Client: The target is a TrkA C-terminal domain-containing protein from Asanoa, possibly just one domain of it.

Target sequence: MFVERTLLPGVGASHAVTTGRRQRIGVVAHHSGQRDVILYDPDDPGRAAATVALDGREARQVAELLAGTVAVDQLDTSVWRIRVPATSPYIGRLLPRGTPEVVVVVRADRAIAPHGDLTLLAGDLLVVVGDRTAVDKLAHALG

Starting antibody Fv: VH: EVQLVESGGGLVKPGGSLKLSCTASGFTFSDYDMSWVRQTPEKRLEWVAFIWDDGSETYYPDTVKGRFTISRDNAENTLYLQMSSLKSEDTAIYYCARLGNLSIDYWGLGTTLTVSS VL: DIQMTQSPSSLSASLGGRVTITCKASQDVVKYLAWYQHKPGKGPRLLIHYTTTLQPGIPSRFSGSGSGRDYSFSISNLEPEDVATYYCLQVFNLMSFGAGTKLELK

Co-folded model of the target and the binder:
């Protein structure tokens, strides 16, 4: 794990990680409780490609999304998170195809890009794109 | 209302030592990270030390690391800078600085250190 | 270390005029940038933090803008008390000051 810590005098501290695919994400933790999330440009390491400011409540919500502590949660208009329960009849089956489209699987606190050989495990978090009806149907099937 | 008053500057020969003090008033001193910043004769500003509000961590640029030590006494509302192995390049006005409002939000008036043979 | 390049090194302007000072960072400082006024015999004075936010009591004729690596500071409607040296400071990764801009009146 590649965690870099820097000091922002008068602000707080920043922590950044570099993923296995050389993508870098940082979080500036303000003394006030505000959190800024920074996505760095992989082709220009001195450039912040995007910055999102979160208040303390929003930061807690994003942390829950990443940690996967709810069964179904709406992340945006068409983006949802579905947890695979330990009792799911789908454990050991291939990742669902179609609607809603699975775009990320979070497993053991790691984001995994979906691929054709990936099978579902208990506690997996599926980040999906689709309408509420499709999402509810998948969540119900998963148990 | 916020006041930072530095003292302890003077003339020192190369290789000498000196300890600066900064007395704080008008705010809860223990709630704020603190720094020492110097202005060189060329009018450049440079930070030289930083300390957390509880004193738990201290930080220095490479130019002074190993020679300067920042410390604080929260019961006495006082910030310190112990300087040793002084060089002519350390000649400057030294400012006590309070860290807040996403920056240095208050500075003292400064105390002058001259390092000269 | 993040290097701050401040321009110009000196300015001469008329009362009532407008001046602009720039700072360019060697890396993105994500708007964690402040502007200071410094007069001889006094400590520096914080004017603006986080690129655009005026400190309480600072007149609105002072302003800041910028993002990424490029930041600007302007004084409009210049007054005699504005004669000073001005510095930028980034606080995104430790602290780095610009070299300063000396403002004089014509």
């Amino acid at each position: 794990m590649f965690v870099e810590r820097t000091l922002l005098p008068g602000v707080g501290a920043s922590h950044a990680v570099t993923t296995g695919r050389r993508q870098r994400i940082g979080v500036v933790a303000h003394h006030s409780g505000q959190r800024d999330v920074i996505l760095y440009d992989p082709d220009d390491p001195g450039r912040a490609a995007a910055t999102v400011a979160l208040d303390g409540r929003e930061a807690r919500q994003v942390a829950e999304l990443l940690a996967g502590t709810v069964a179904v949660d709406q992340l945006d208009t068409s983006v949802w998170r579905i947890r695979v329960p330990a009792t799911s009849p789908y454990i050991g089956r291939l990742l669902p195809r179609g609607t809603p489209e699975v775009v990320v699987v979070v497993r053991a606190d790691r984001a995994i890009a979906p691929h054709g050989d990936l099978t579902l495990l208990a506690g997996d978090l599926l980040v999906v794109v689709g309408d509420r009806t499709a999402v509810d149907k998948l969540a119900h099937a998963l148990g | 209302e916020v006041q930072l008053v530095e003292s302890g500057g003077g003339l020192v020969k190369p290789g000498g030592s000196l300890k600066l003090s900064c007395t704080a008033s008008g705010f809860t001193f223990s709630d704020y990270d603190m720094s020492w910043v110097r202005q060189t004769p060329e009018k450049r500003l440079e930070w030289v030390a930083f300390i957390w509000d509880d004193g738990s961590e201290t930080y220095y640029p490479d130019t002074v690391k190993g020679r300067f030590t920042i410390s604080r006494d929260n019961a006495e509302n006082t910030l310190y800078l112990q300087m040793s192995s002084l060089k002519s390049e350390d000649t400057a006005i030294y400012y006590c600085a309070r860290l807040g409002n996403l920056s240095i939000d208050y500075w003292g008036l400064g105390t002058t250190l001259t390092v000269s043979s | 270390d993040i290097q701050m390049t401040q321009s110009p090194s000196s300015l001469s302007a008329s009362l009532g005029g407008r001046v602009t000072i720039t700072c360019k960072a060697s890396q993105d400082v994500v708007k964690y940038l402040a502007w200071y006024q410094h007069k001889p015999g006094k400590g520096p004075r914080l004017l603006i933090h986080y690129t655009t936010t005026l400190q309480p009591g600072i007149p609105s004729r002072f302003s800041g803008s910028g993002s990424g690596r490029d930041y600007s500071f302007s004084i409009s409607n210049l007054e005699p008390e504005d004669v000073a040296t001005y510095y930028c400071l980034q606080v995104f990764n430790l602290m780095s000051f610009g070299a300063g801009t000396k403002l004089e009146l014509k």

Consultant: The structures and binding effects we discuss are model predictions, not experimental findings.

Client: Numbering each chain sequentially, what happens with heavy-chain Asn101 to Gly plus light-chain Leu94 to Gly?

Consultant: Predicted affinity falls sharply, and no reliable complex emerges. Asn101 only grazes the target's Gly10, whereas Leu94, in CDR-L3, rests on the target's Leu7 and forms a backbone hydrogen bond with it. Glycines could loosen both loops, but we cannot separate their effects.

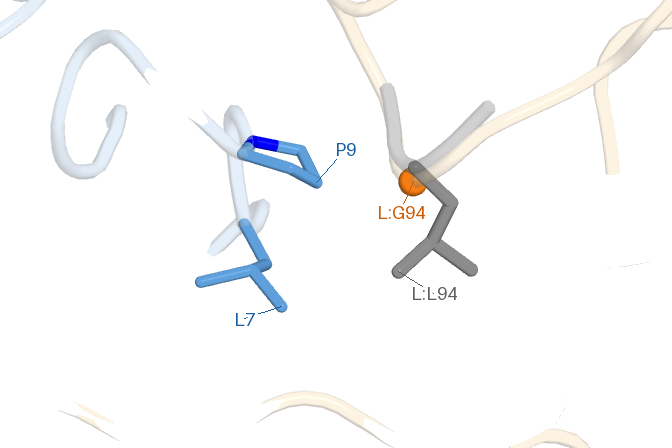
Light-chain Leu94 to Gly beside target Leu7 and Pro9, with the old side chain gray, the new residue orange and the target's residues blue. Only one of the repeated predictions is pictured each time, with dashes for its possible hydrogen bonds; the description keeps to bonds found in a majority of the models.

Client: What about light-chain Phe92 to Ile with Leu94 to Glu?

Consultant: This mutant is a far poorer predicted binder, with no dependable pose. Phe92 normally lies against the target's Leu8 and Ile38. Branched isoleucine may fit badly there, or glutamate's charge may clash with the greasy surface of Leu7.

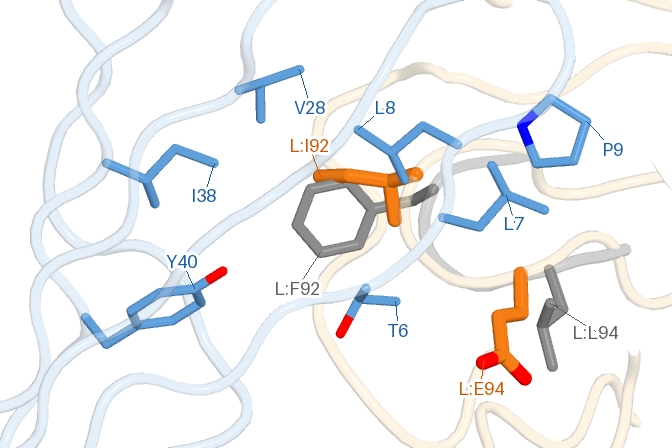
Light-chain Phe92 to Ile and Leu94 to Glu, near target Leu7, Leu8 and Ile38.

Client: And light-chain Phe92 to Met alone?

Consultant: Predicted binding holds level, so the starting design remains the incumbent. Methionine trades the ring's packing for light touches on the target's Thr6, Leu7, Leu8, Ile38 and Tyr40. A flexible hydrophobic side chain apparently suffices.

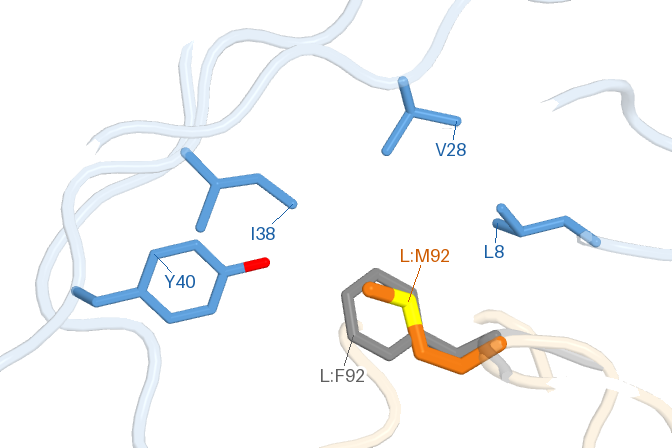
Light-chain Phe92 to Met, with target Leu8, Val28, Ile38 and Tyr40.

Client: How does heavy-chain Phe50 to Met fare?

Consultant: It is predicted to weaken binding greatly. This CDR-H2 ring sits against the target's Leu7 and Pro9, and with methionine the complex cannot be placed reliably. I infer that the broad, rigid ring matters, beyond hydrophobicity alone.

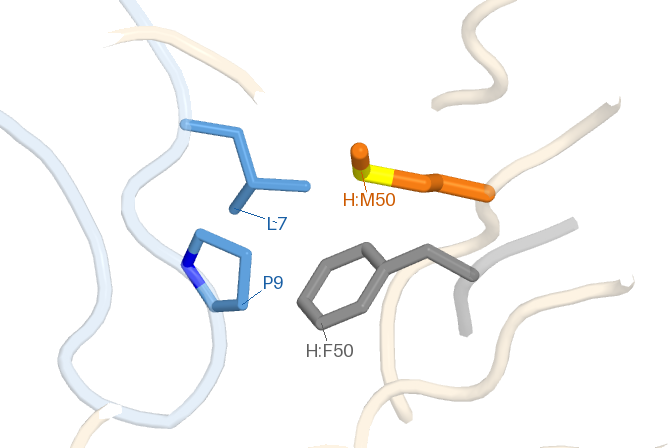
Heavy-chain Phe50 to Met beside target Leu7 and Pro9.

Client: What does heavy-chain Tyr59 to Met do?

Consultant: Predicted affinity is essentially unchanged. Tyr59, also in CDR-H2, hydrogen-bonds to the target's Arg5 and leans on Leu7. Methionine keeps only the Leu7 contact, suggesting the hydrogen bond adds little.

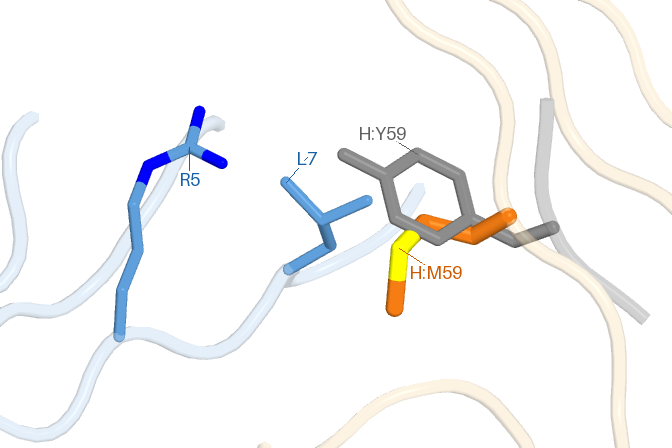
Heavy-chain Tyr59 to Met near target Arg5 and Leu7.

Client: And heavy-chain Tyr59 to Phe?

Consultant: It matches the incumbent in silico and is not kept. Removing just the hydroxyl loses the bond to the target's Arg5 while preserving contact with Leu7, a cleaner sign that this bond is dispensable.

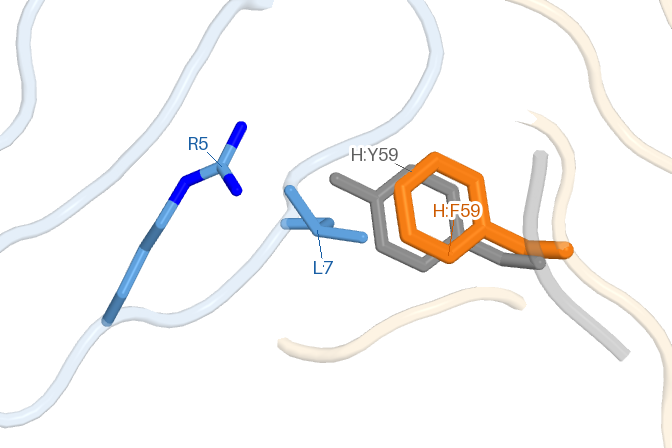
Heavy-chain Tyr59 to Phe near target Arg5 and Leu7.

Client: What about heavy-chain Leu102 to His with light-chain Met95 to Leu?

Consultant: Predicted binding barely moves, so the incumbent stays. In CDR-H3, histidine still meets the target's Val11 but loses the backbone hydrogen bond to Gly10. Light-chain Leu95 covers the target's Pro9 as methionine does. Meanwhile, heavy-chain Asp33 gains packing and a hydrogen bond at the target's Gly10, and heavy-chain Trp52 reaches its Gly12, perhaps compensating.

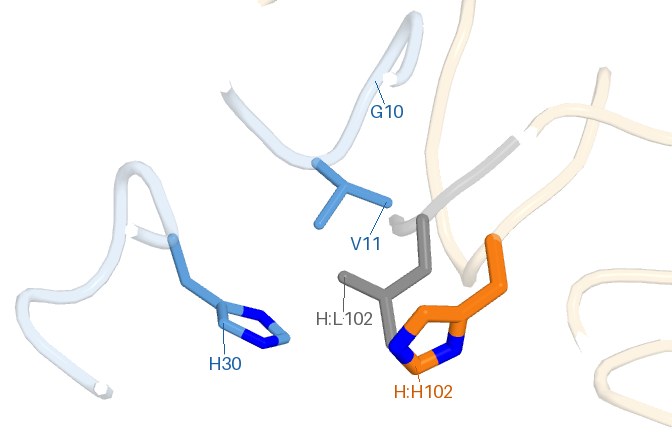
Heavy-chain Leu102 to His, with target Gly10, Val11 and His30.

Client: What happens with heavy-chain Leu99 to Gly?

Consultant: The mutant strongly outperforms in silico and becomes the incumbent. Leu99, in CDR-H3, presses on the target's Pro9, while glycine merely brushes Gly10. Heavy-chain Asp33 now lies against that proline and hydrogen-bonds to the target's Gly10 backbone instead of His31, and heavy-chain Trp52 reaches the target's Gly12. Light-chain Arg69 loses its salt bridge to the target's Asp44, and light-chain Phe92 leaves the target's Leu8.

Removing bulk may let the target's loop settle better. The previous mutant gains similar contacts without benefit, though, so those alone do not explain the result.

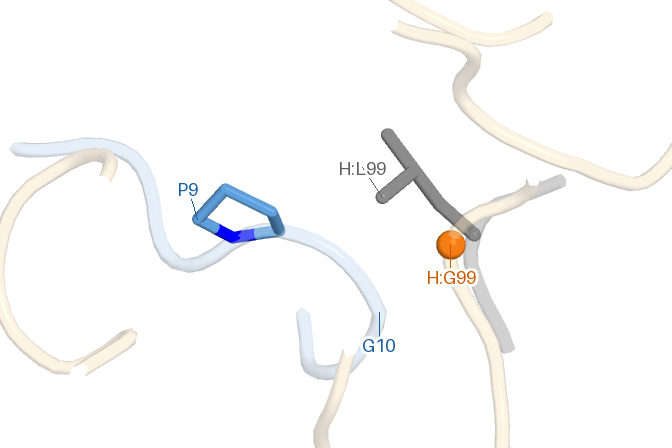
Heavy-chain Leu99 to Gly beside target Pro9 and Gly10.

Client: On that background, what about heavy-chain Tyr59 to Arg with Ser103 to Thr?

Consultant: The pair is predicted to boost binding and forms the new incumbent. Arginine keeps tyrosine's contact with the target's Leu7, although it brings positive charge near Arg5. Threonine, like serine, only skims the target's Pro9 and Gly10. Heavy-chain Glu57 gains packing on the target's Leu7, and light-chain Val91 on its Pro9. That closer fit may help, but neither change can take the credit alone.

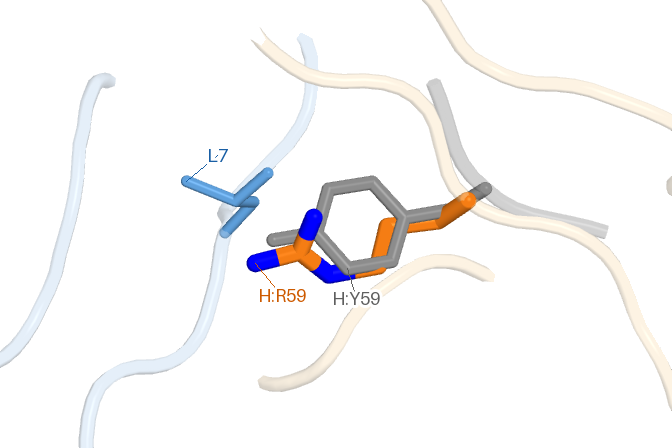
Heavy-chain Tyr59 to Arg beside target Leu7.

Client: Then heavy-chain Arg59 to Val?

Consultant: Predicted affinity stays about the same, and arginine is retained. Valine removes the like charge near the target's Arg5 but hardly reaches Leu7. Those effects might cancel, or this position may simply matter little.

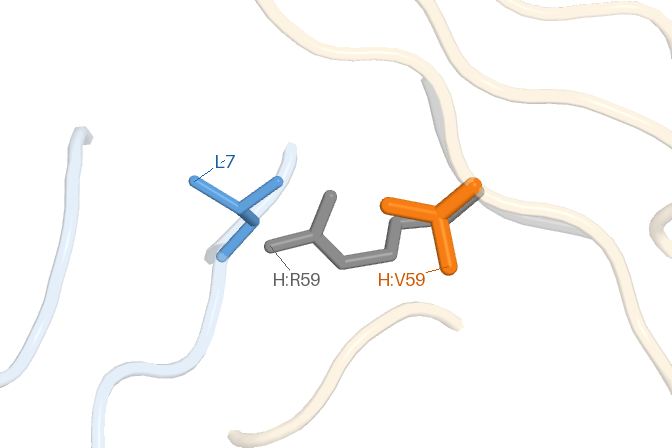
Heavy-chain Arg59 to Val beside target Leu7.

Client: How about heavy-chain Leu102 to Gln with light-chain Phe92 to Asp?

Consultant: Together they are predicted to diminish binding severely. Glutamine preserves both the backbone bond to the target's Gly10 and the contact with Val11. Aspartate loses phenylalanine's hold on the target's Ile38 and only grazes Thr6, Leu7 and Leu8. Charge on this hydrophobic patch is the likelier culprit, though it is not tested alone.

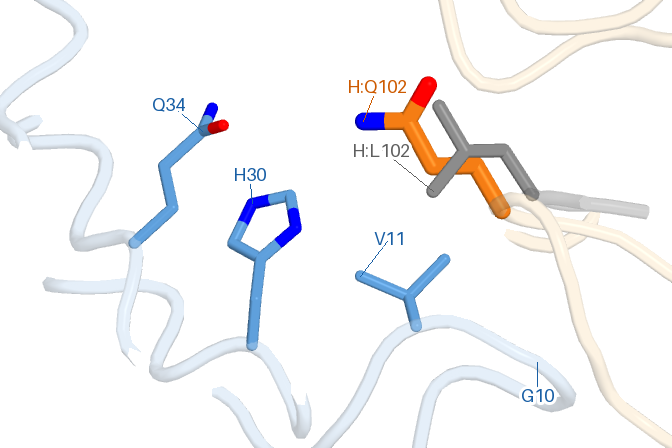
Heavy-chain Leu102 to Gln, with target Gly10, Val11, His30 and Gln34.

Client: And light-chain Tyr32 to Gly?

Consultant: It underperforms badly in silico, leaving no credible pose. This CDR-L1 tyrosine nestles against the target's Leu8, Val11 and His30 and hydrogen-bonds to His30 and Asp36. Glycine offers neither ring nor hydroxyl, so it probably removes an anchor.

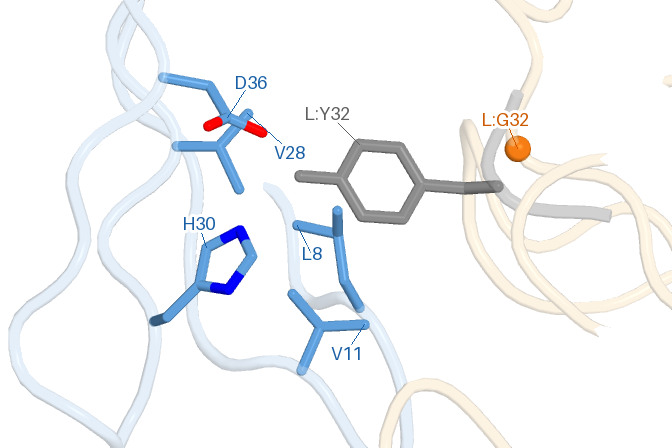
Light-chain Tyr32 to Gly, laid onto the earlier design's pose, with target Leu8, Val11, His30 and Asp36.

Client: What about heavy-chain Asp33 to Lys with light-chain Tyr32 to Thr?

Consultant: Predicted affinity falls steeply, and the binding mode is uncertain. Long, positive lysine may not fit where Asp33, in CDR-H1, meets the target's Pro9 and Gly10. Threonine is probably too short to replace the tyrosine's contacts, which could account for the loss by itself.

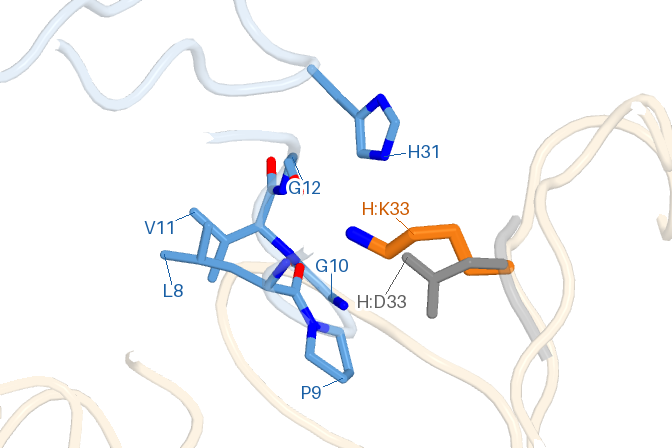
Heavy-chain Asp33 to Lys, laid onto the earlier design's pose, near target Pro9, Gly10 and His31.

Client: And heavy-chain Gly100 to Pro with light-chain Val91 to Ile?

Consultant: This is a much poorer predicted binder, without a trustworthy pose. Gly100 lightly touches the target's Gly10, and Val91 sits against its Pro9. Proline could distort CDR-H3, or the larger isoleucine could crowd the target's loop.

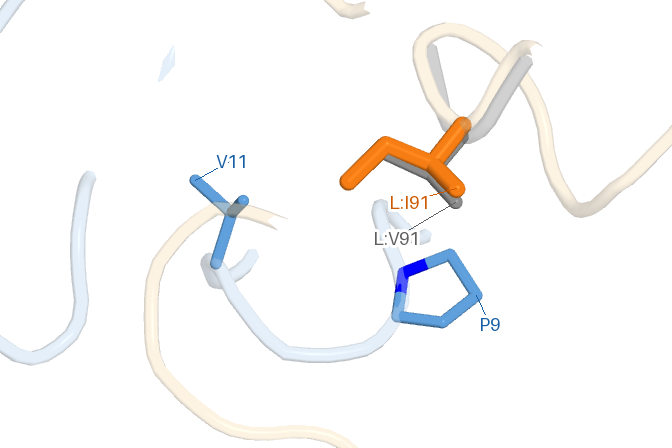
Light-chain Val91 to Ile, with target Pro9 and Val11.

Client: Which design comes out best overall?

Consultant: The incumbent carrying heavy-chain Leu99 to Gly, Tyr59 to Arg and Ser103 to Thr. It is a far better predicted binder than the start, with a confidently modelled interface.

Final sequence: VH: EVQLVESGGGLVKPGGSLKLSCTASGFTFSDYDMSWVRQTPEKRLEWVAFIWDDGSETRYPDTVKGRFTISRDNAENTLYLQMSSLKSEDTAIYYCARGGNLTIDYWGLGTTLTVSS VL: DIQMTQSPSSLSASLGGRVTITCKASQDVVKYLAWYQHKPGKGPRLLIHYTTTLQPGIPSRFSGSGSGRDYSFSISNLEPEDVATYYCLQVFNLMSFGAGTKLELK

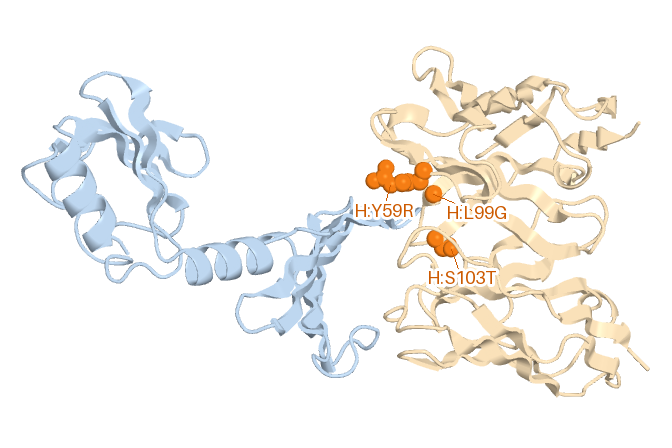
The final complex, with the target pale blue, the binder pale orange and side chains that differ from the start as orange spheres.

Client: So what does this target want from a binder?

Consultant: The predictions favor a close fit around the target's strand and loop from Arg5 to Gly12. The strongest evidence supports an aromatic ring at heavy-chain 50 against target Leu7 and Pro9, tyrosine at light-chain 32 for packing and hydrogen bonds, and glycine rather than bulky leucine at heavy-chain 99. Light-chain 92 accepts hydrophobic phenylalanine or methionine, while heavy-chain 59 tolerates varied side chains.

The modelled interface also uses backbone bonds from light-chain Leu94 to target Leu7, heavy-chain Leu102 to target Gly10, and light-chain Asp28 to target Gly46. Heavy-chain Asp33 bonds to target Gly10, Trp52 supplies packing, and Glu57 forms a salt bridge with target Arg5, though their individual worth is untested.

The predictions argue against shrinking light-chain Tyr32 or giving up the heavy-chain Phe50 ring. More tentatively, since the evidence comes from paired changes, they disfavor negative charge at light-chain 92 or 94, glycine at light-chain 94, and extra bulk or rigidity beside the target's Pro9 and Gly10.